Engineer: The target is a bacterial STAS domain-containing protein: MITEIDVSGVLSRTLCEFHNDLVTRPTGRAVRTSIEAELSGVRGVNVVVLDFSSVRLIDCSCADEIVAKLVAGSLEPGSPAGETFFLIRGLAEHHVEQIDEVLQRQQLALVAVLDGALRLLGRVTDGARAAFERLVLLGSAAAEELAAELAWSADETRAVLDELAGRRLVVREAGRYLPPTSAA

The starting design is a 71-residue minibinder: GRSVKEIVDEFEDYFTEEELKYLEEESEKFFNSGNPTKEELKKLAKKFFKKFINKPSVVQGLSYVLYQKMN

Folding the sequences together gives this model.
């Protein structure tokens, strides 16, 4: 199932005509709570697209409260949202700077659409980033196929892919791995 | 839900104590009026924007949280 959330649409309920700004911690908490309510009924595998294309400014408190806490919450054992894969898009450079920093500080990672391609924001090893980027180019791969592409051992490649899958950065299905996409 | 005081106090890092008291009092007047509507909230928000002209994004955030309390 694919759920698309226009984060600026959450802001349109503010009754303010001046800005689509995401600033202050209580604002970020309120936005996150509204998003979580929209996701509360979803079961099974779910790709959630967070669209920032109409957001003007985001501060570090809102990046933490909205993006980092959504990602971290979805990874907690017993999460009621089922298996949730986040994908973020519509980011300006200054959004990326704020979001990437808060994710890195908390050892979190998130799939983003940057310049028309899937990339990882946040904290991943250089190897995991390389594996993810090659997987995006292939579209899907078994661990052995990706290992051949990277000239890695199959066991090490599978360990990296399983870690990415456990962090909800790749989908594991029928012995293959693929990036989460809006078409999945 | 949260009280007006609890909501306003969450913005304590962005306002002085006197400013927080003003925000609390004006927001209480709105919620205790006989007809707290979306249109009346817009009027309250405009009042806050005019008073805090150097903090428009903070006022926008507060207005959003007050809107959520309405619903």
């Amino acid at each position: 199932m694919i759920t698309e959330i226009d984060v600026s649409g959450v802001l349109s309920r503010t009754l303010c005509e001046f800005h689509n700004d995401l600033v202050t911690r209580p604002t970020g908490r309120a936005v996150r709570t509204s998003i979580e309510a929209e996701l509360s009924g979803v079961r099974g595998v779910n790709v959630v697209v967070l669209d920032f294309s109409s957001v003007r400014l985001i501060d570090c408190s809102c990046a933490d409260e909205i993006v980092a806490k959504l990602v971290a919450g979805s990874l907690e054992p017993g999460s009621p949202a089922g298996e949730t894969f986040f994908l973020i898009r519509g980011l300006a450079e200054h959004h990326v700077e704020q979001i990437d920093e808060v994710l890195q500080r908390q050892q979190l990672a998130l799939v983003a659409v940057l310049d028309g391609a899937l990339r990882l924001l946040g904290r991943v090893t250089d190897g995991a980033r390389a594996a993810f980027e090659r997987l995006v180019l292939l579209g899907s791969a078994a661990a052995e196929e990706l290992a051949a592409e990277l000239a890695w051992s199959a066991d090490e490649t599978r360990a990296v892919l399983d870690e990415l899958a456990g962090r909800r950065l790749v989908v594991r299905e029928a012995g293959r791995y693929l990036p989460p996409t809006s078409a999945a | 839900g949260r009280s007006v005081k609890e909501i306003v106090d969450e913005f304590e890092d962005y306002f002085t104590e006197e400013e927080l008291k003003y925000l609390e009092e004006e927001s209480e007047k709105f919620f205790n009026s006989g007809n707290p509507t979306k249109e009346e909230l817009k009027k309250l928000a405009k009042k806050f924007f005019k008073k805090f002209i150097n903090k428009p994004s903070v006022v926008q955030g507060l207005s959003y949280v007050l809107y959520q309390k309405m619903n």

How does it sit?

Analyst: All structures here are computed, and every effect on binding comes from a calculated assessment of the interface rather than an experiment. The binder's helix 1 lies against target Thr24, Pro26 and Arg29. Helix 4 runs from target His19 and Asp21 to a largely nonpolar patch around Val10 and Ala30, while helix 3 reaches target Phe18.

Engineer: The first step is Tyr64Leu. This helix 4 tyrosine rests on target Val10, Thr14, Ala30 and Val31.

Analyst: The modelled interface improves, so the edit is kept. Leucine gives up target Val31 but reaches Leu11, and helix 3 picks up target Cys16 and Glu17 while losing Phe18. A compact aliphatic side chain probably fits this patch better than a ring.

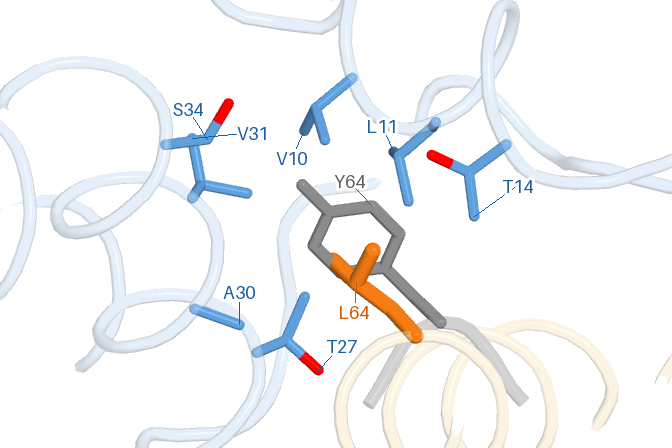
Tyr64Leu near target Val10, Leu11, Thr14 and Ala30, with the old side chain gray, the new one orange and target residues blue. Here and below, any dashes link polar atoms that lie close in one sampled model; the text counts only contacts that most of the models share.

Engineer: What about Glu10Leu with Tyr67Arg? Glu10 touches target Pro26 and forms a salt bridge with Arg29; Tyr67, in helix 4, lies on target Thr14.

Analyst: The pair is predicted to be deleterious. Arg67 hydrogen-bonds to target Ser12 and Thr14, but the binder shifts, and Leu10 retains Pro26 without the salt bridge. Either edit could be responsible.

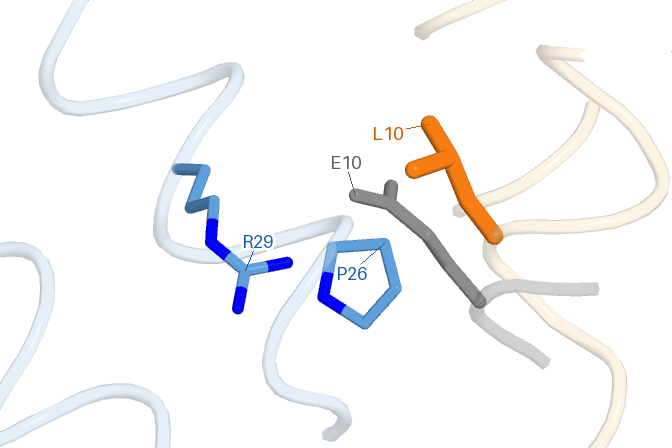
Glu10Leu beside target Pro26 and Arg29.

Engineer: And Gln60Tyr? In helix 4, Gln60 contacts target Leu11, Leu15, Phe18 and His19, and hydrogen-bonds to the backbone of His19 and Asp21.

Analyst: That is computed to be unfavorable. Tyrosine only grazes His19 and Asp21, and the hydrogen bonds disappear. Its ring may be too bulky to settle against this target loop.

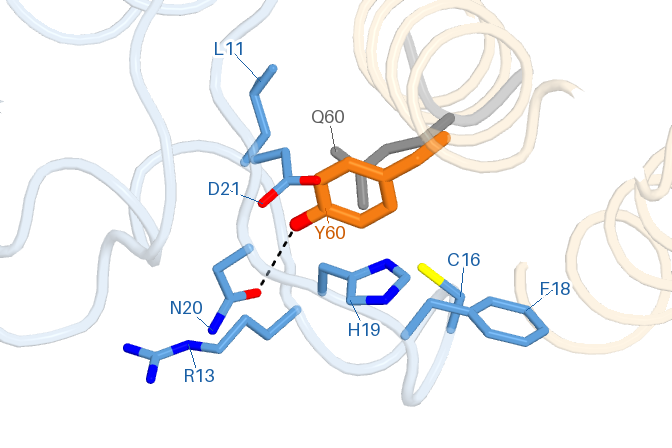
Gln60Tyr near target Leu11, Phe18, His19 and Asp21.

Engineer: Next come Glu10Tyr and Leu64Val, replacing the partner of target Arg29 and the leucine on target Val10, Leu11, Thr14 and Ala30.

Analyst: The modelled interface deteriorates sharply, and the binder has no reliable placement. Losing the charge and shortening the nonpolar side chain could both matter.

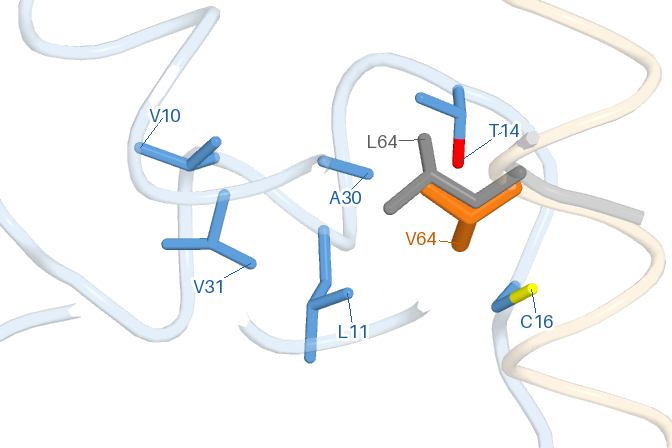
Leu64Val near target Val10, Leu11, Thr14 and Ala30.

Engineer: How does Tyr14Leu fare, where helix 1 leans on target Thr24?

Analyst: It is predicted to be deleterious. Leucine still meets Thr24, but binder Leu64 loses target Val10 and Leu11, and binder Gln60 loses its bond to Asp21. The tyrosine may help set how the whole binder sits.

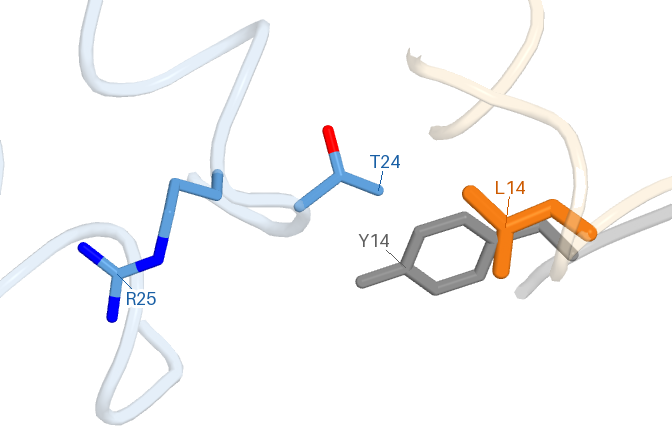
Tyr14Leu beside target Thr24 and Arg25.

Engineer: Gln60His also replaces the glutamine bonded to the backbone of target His19 and Asp21. What happens?

Analyst: The modelled interface deteriorates. Histidine holds on to His19 but loses glutamine's other partners. As with tyrosine, a rigid ring seems poorly suited here.

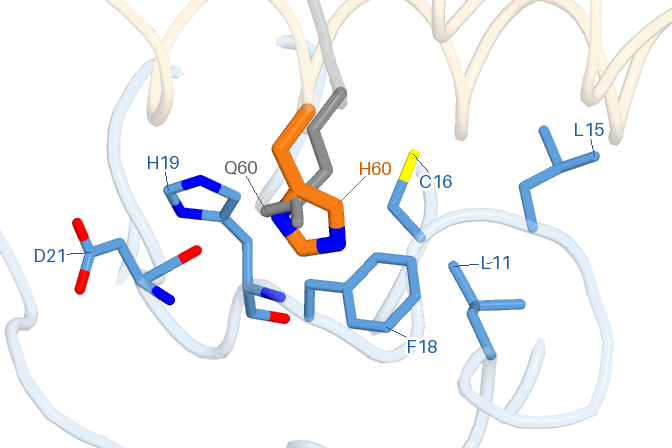
Gln60His near target Leu11, Phe18, His19 and Asp21.

Engineer: What of Phe11Met? This helix 1 ring sits against target Pro26.

Analyst: It is computed to be strongly unfavorable, leaving the binding arrangement uncertain. Aromatic rings stack well on proline, and flexible methionine may not supply that flat surface.

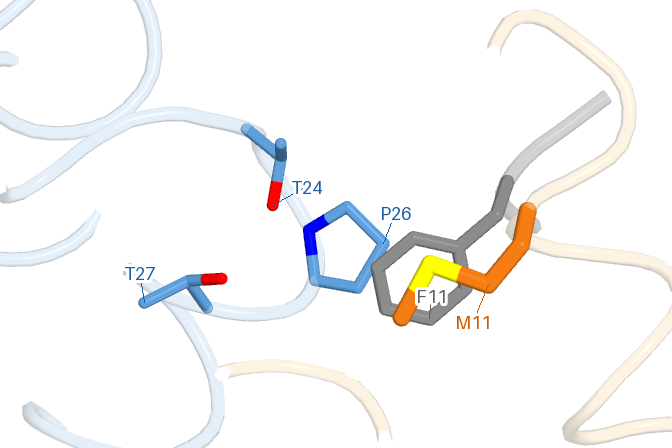
Phe11Met beside target Thr24, Pro26 and Thr27.

Engineer: Now Glu10Phe with Val58Ile. Glu10 meets target Pro26 and Arg29, and Val58, in helix 4, touches target Thr24.

Analyst: Together they are predicted to be deleterious, and no dependable pose emerges. Every replacement of Glu10 so far has fared worse, suggesting that its salt bridge matters, but each came with another edit.

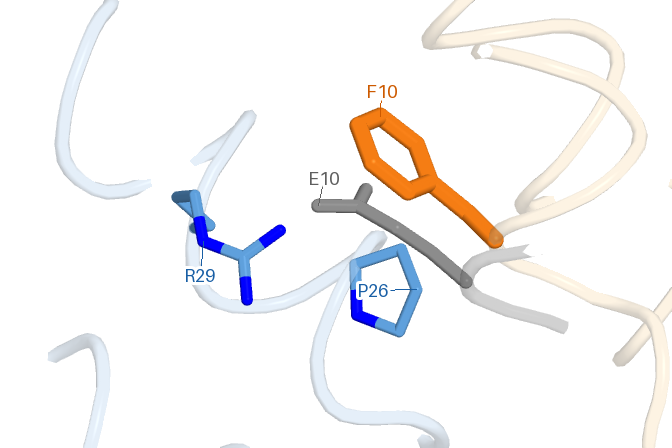
Glu10Phe beside target Pro26 and Arg29.

Engineer: Consider Leu41Trp, Ala45Val and Gln60Thr together. The first two, in helix 3, have no stable target contact; Gln60 lies against the target loop around His19.

Analyst: The modelled interface improves, and all three join Leu64 in the best design so far. Trp41 brushes target Thr14 and Leu15, while Val45 and binder Lys46 meet target Cys16. Thr60 retains target Leu11, Phe18 and the backbone bond to His19. Larger nonpolar groups may extend helix 3's reach while a small polar one fits the loop, but no single edit can take the credit.

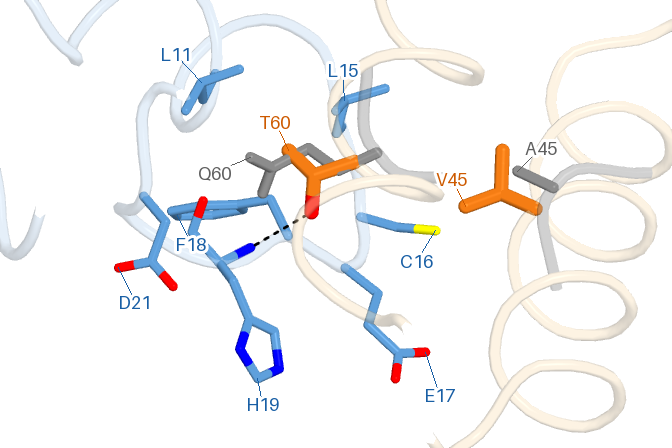
Gln60Thr and Ala45Val near target Leu11, Cys16, Phe18 and His19.

Engineer: And Phe48Leu, at a helix 3 position with no lasting target contact?

Analyst: It is predicted to be strongly deleterious. Leucine also stays off the target, yet binder Val45 and Lys46 lose target Cys16, and binder Ser63 loses target Leu15. In this design, the smaller side chain may alter how the binder's helices pack.

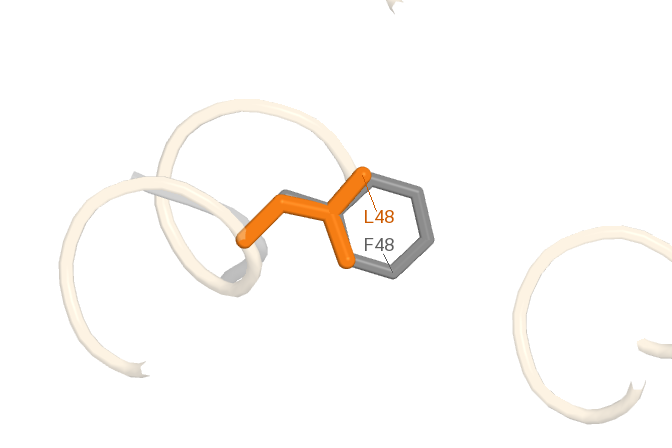
Phe48Leu, with no target residue close enough to draw.

Engineer: Met70Leu changes the end of helix 4, where methionine makes no regular target contact.

Analyst: That is predicted to be neutral and is not kept. Leucine makes none either, consistent with a conservative swap outside the interface.

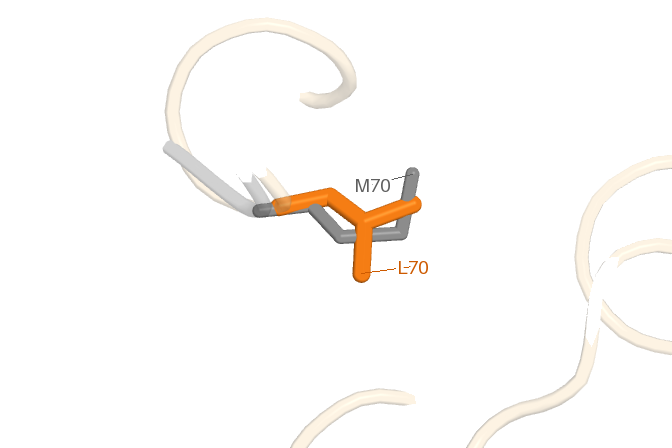
Met70Leu, with no target residue close enough to draw.

Engineer: What about Pro36Lys, at a loop position that stays off the target?

Analyst: It is computed to be favorable and carries forward. Lysine has no stable target contact either, so the contacts do not explain the gain.

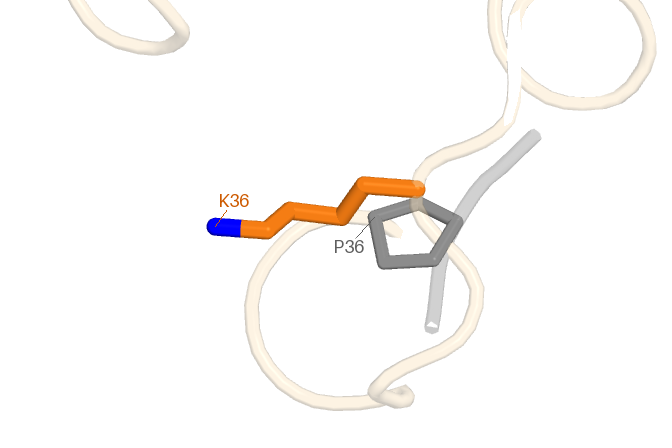
Pro36Lys, with no target residue close enough to draw.

Engineer: Lys46Ala replaces the helix 3 lysine lying against target Cys16. How does that go?

Analyst: The modelled interface deteriorates markedly. Alanine only skims target Glu17, and binder Phe11 loses target Thr24. Lysine's long carbon chain probably supplies packing that a methyl group cannot.

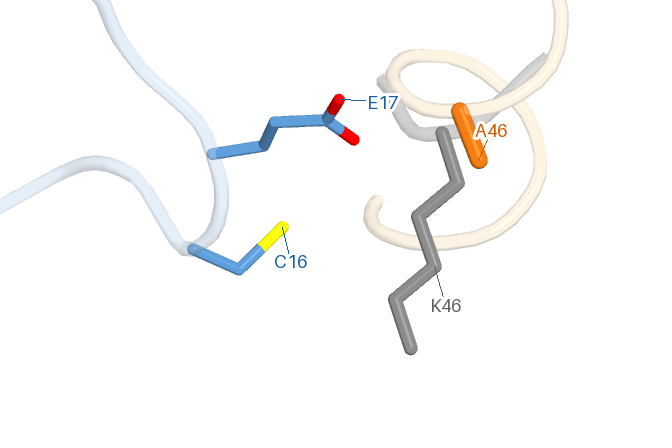
Lys46Ala beside target Cys16 and Glu17.

Engineer: And Glu12Lys, reversing a helix 1 charge with no steady partner on the target?

Analyst: It is computed to be unfavorable. Lysine finds no partner, and neighboring Phe11 loses target Thr24. Any effect is probably indirect.

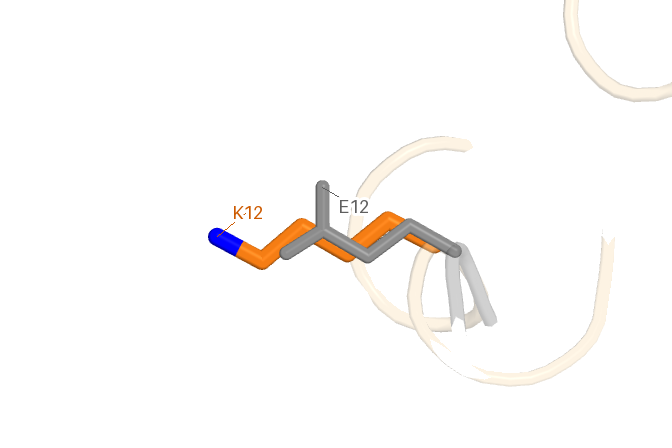
Glu12Lys, with no target residue close enough to draw.

Engineer: What happens with Phe48Leu plus Ile53Pro, in the loop before helix 4? Neither old residue has a consistent target contact.

Analyst: The pair is predicted to be beneficial and is kept, although Phe48Leu alone was strongly unfavorable. Neither new residue engages the target. Proline might reshape the loop to accommodate Leu48, but it was never tried alone, and Lys36 is now present too.

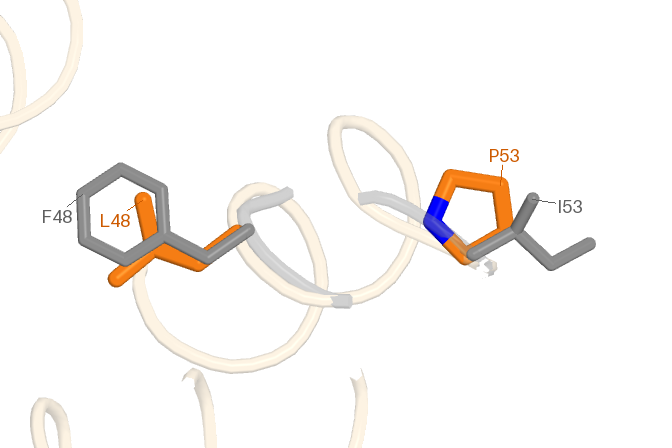
Phe48Leu and Ile53Pro, with no target residue close enough to draw.

Engineer: Which design is best overall?

Analyst: This last one, carrying Pro36Lys, Leu41Trp, Ala45Val, Phe48Leu, Ile53Pro, Gln60Thr and Tyr64Leu. Its modelled interface is confidently placed and far better than the starting one: GRSVKEIVDEFEDYFTEEELKYLEEESEKFFNSGNKTKEEWKKLVKKLFKKFPNKPSVVTGLSLVLYQKMN

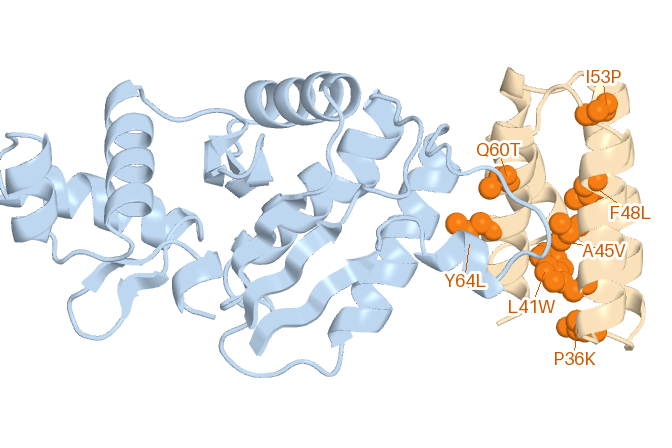
The final complex, with the target pale blue, the binder pale orange and side chains that differ from the start as orange spheres.

Engineer: So what does this target want from a binder?

Analyst: The predictions favor leucine at binder position 64, against target Val10, Leu11 and Ala30. In helix 1, they favor aromatic Phe11 and Tyr14 over target Pro26 and Thr24, and probably acidic Glu10 opposite target Arg29. Position 60 suits a polar side chain without a ring that can hydrogen-bond to the backbone of target His19. Along helix 3, they favor a long side chain at 46 against target Cys16, with nonpolar Trp41 and Val45 supported only together with Thr60.

They argue against rings at 60, trimming Lys46 and replacing the helix 1 aromatics with methionine or leucine. Positions off the interface need care too: Lys12 is computed to be unfavorable, and the effect of Leu48 appears to depend on the rest of the binder.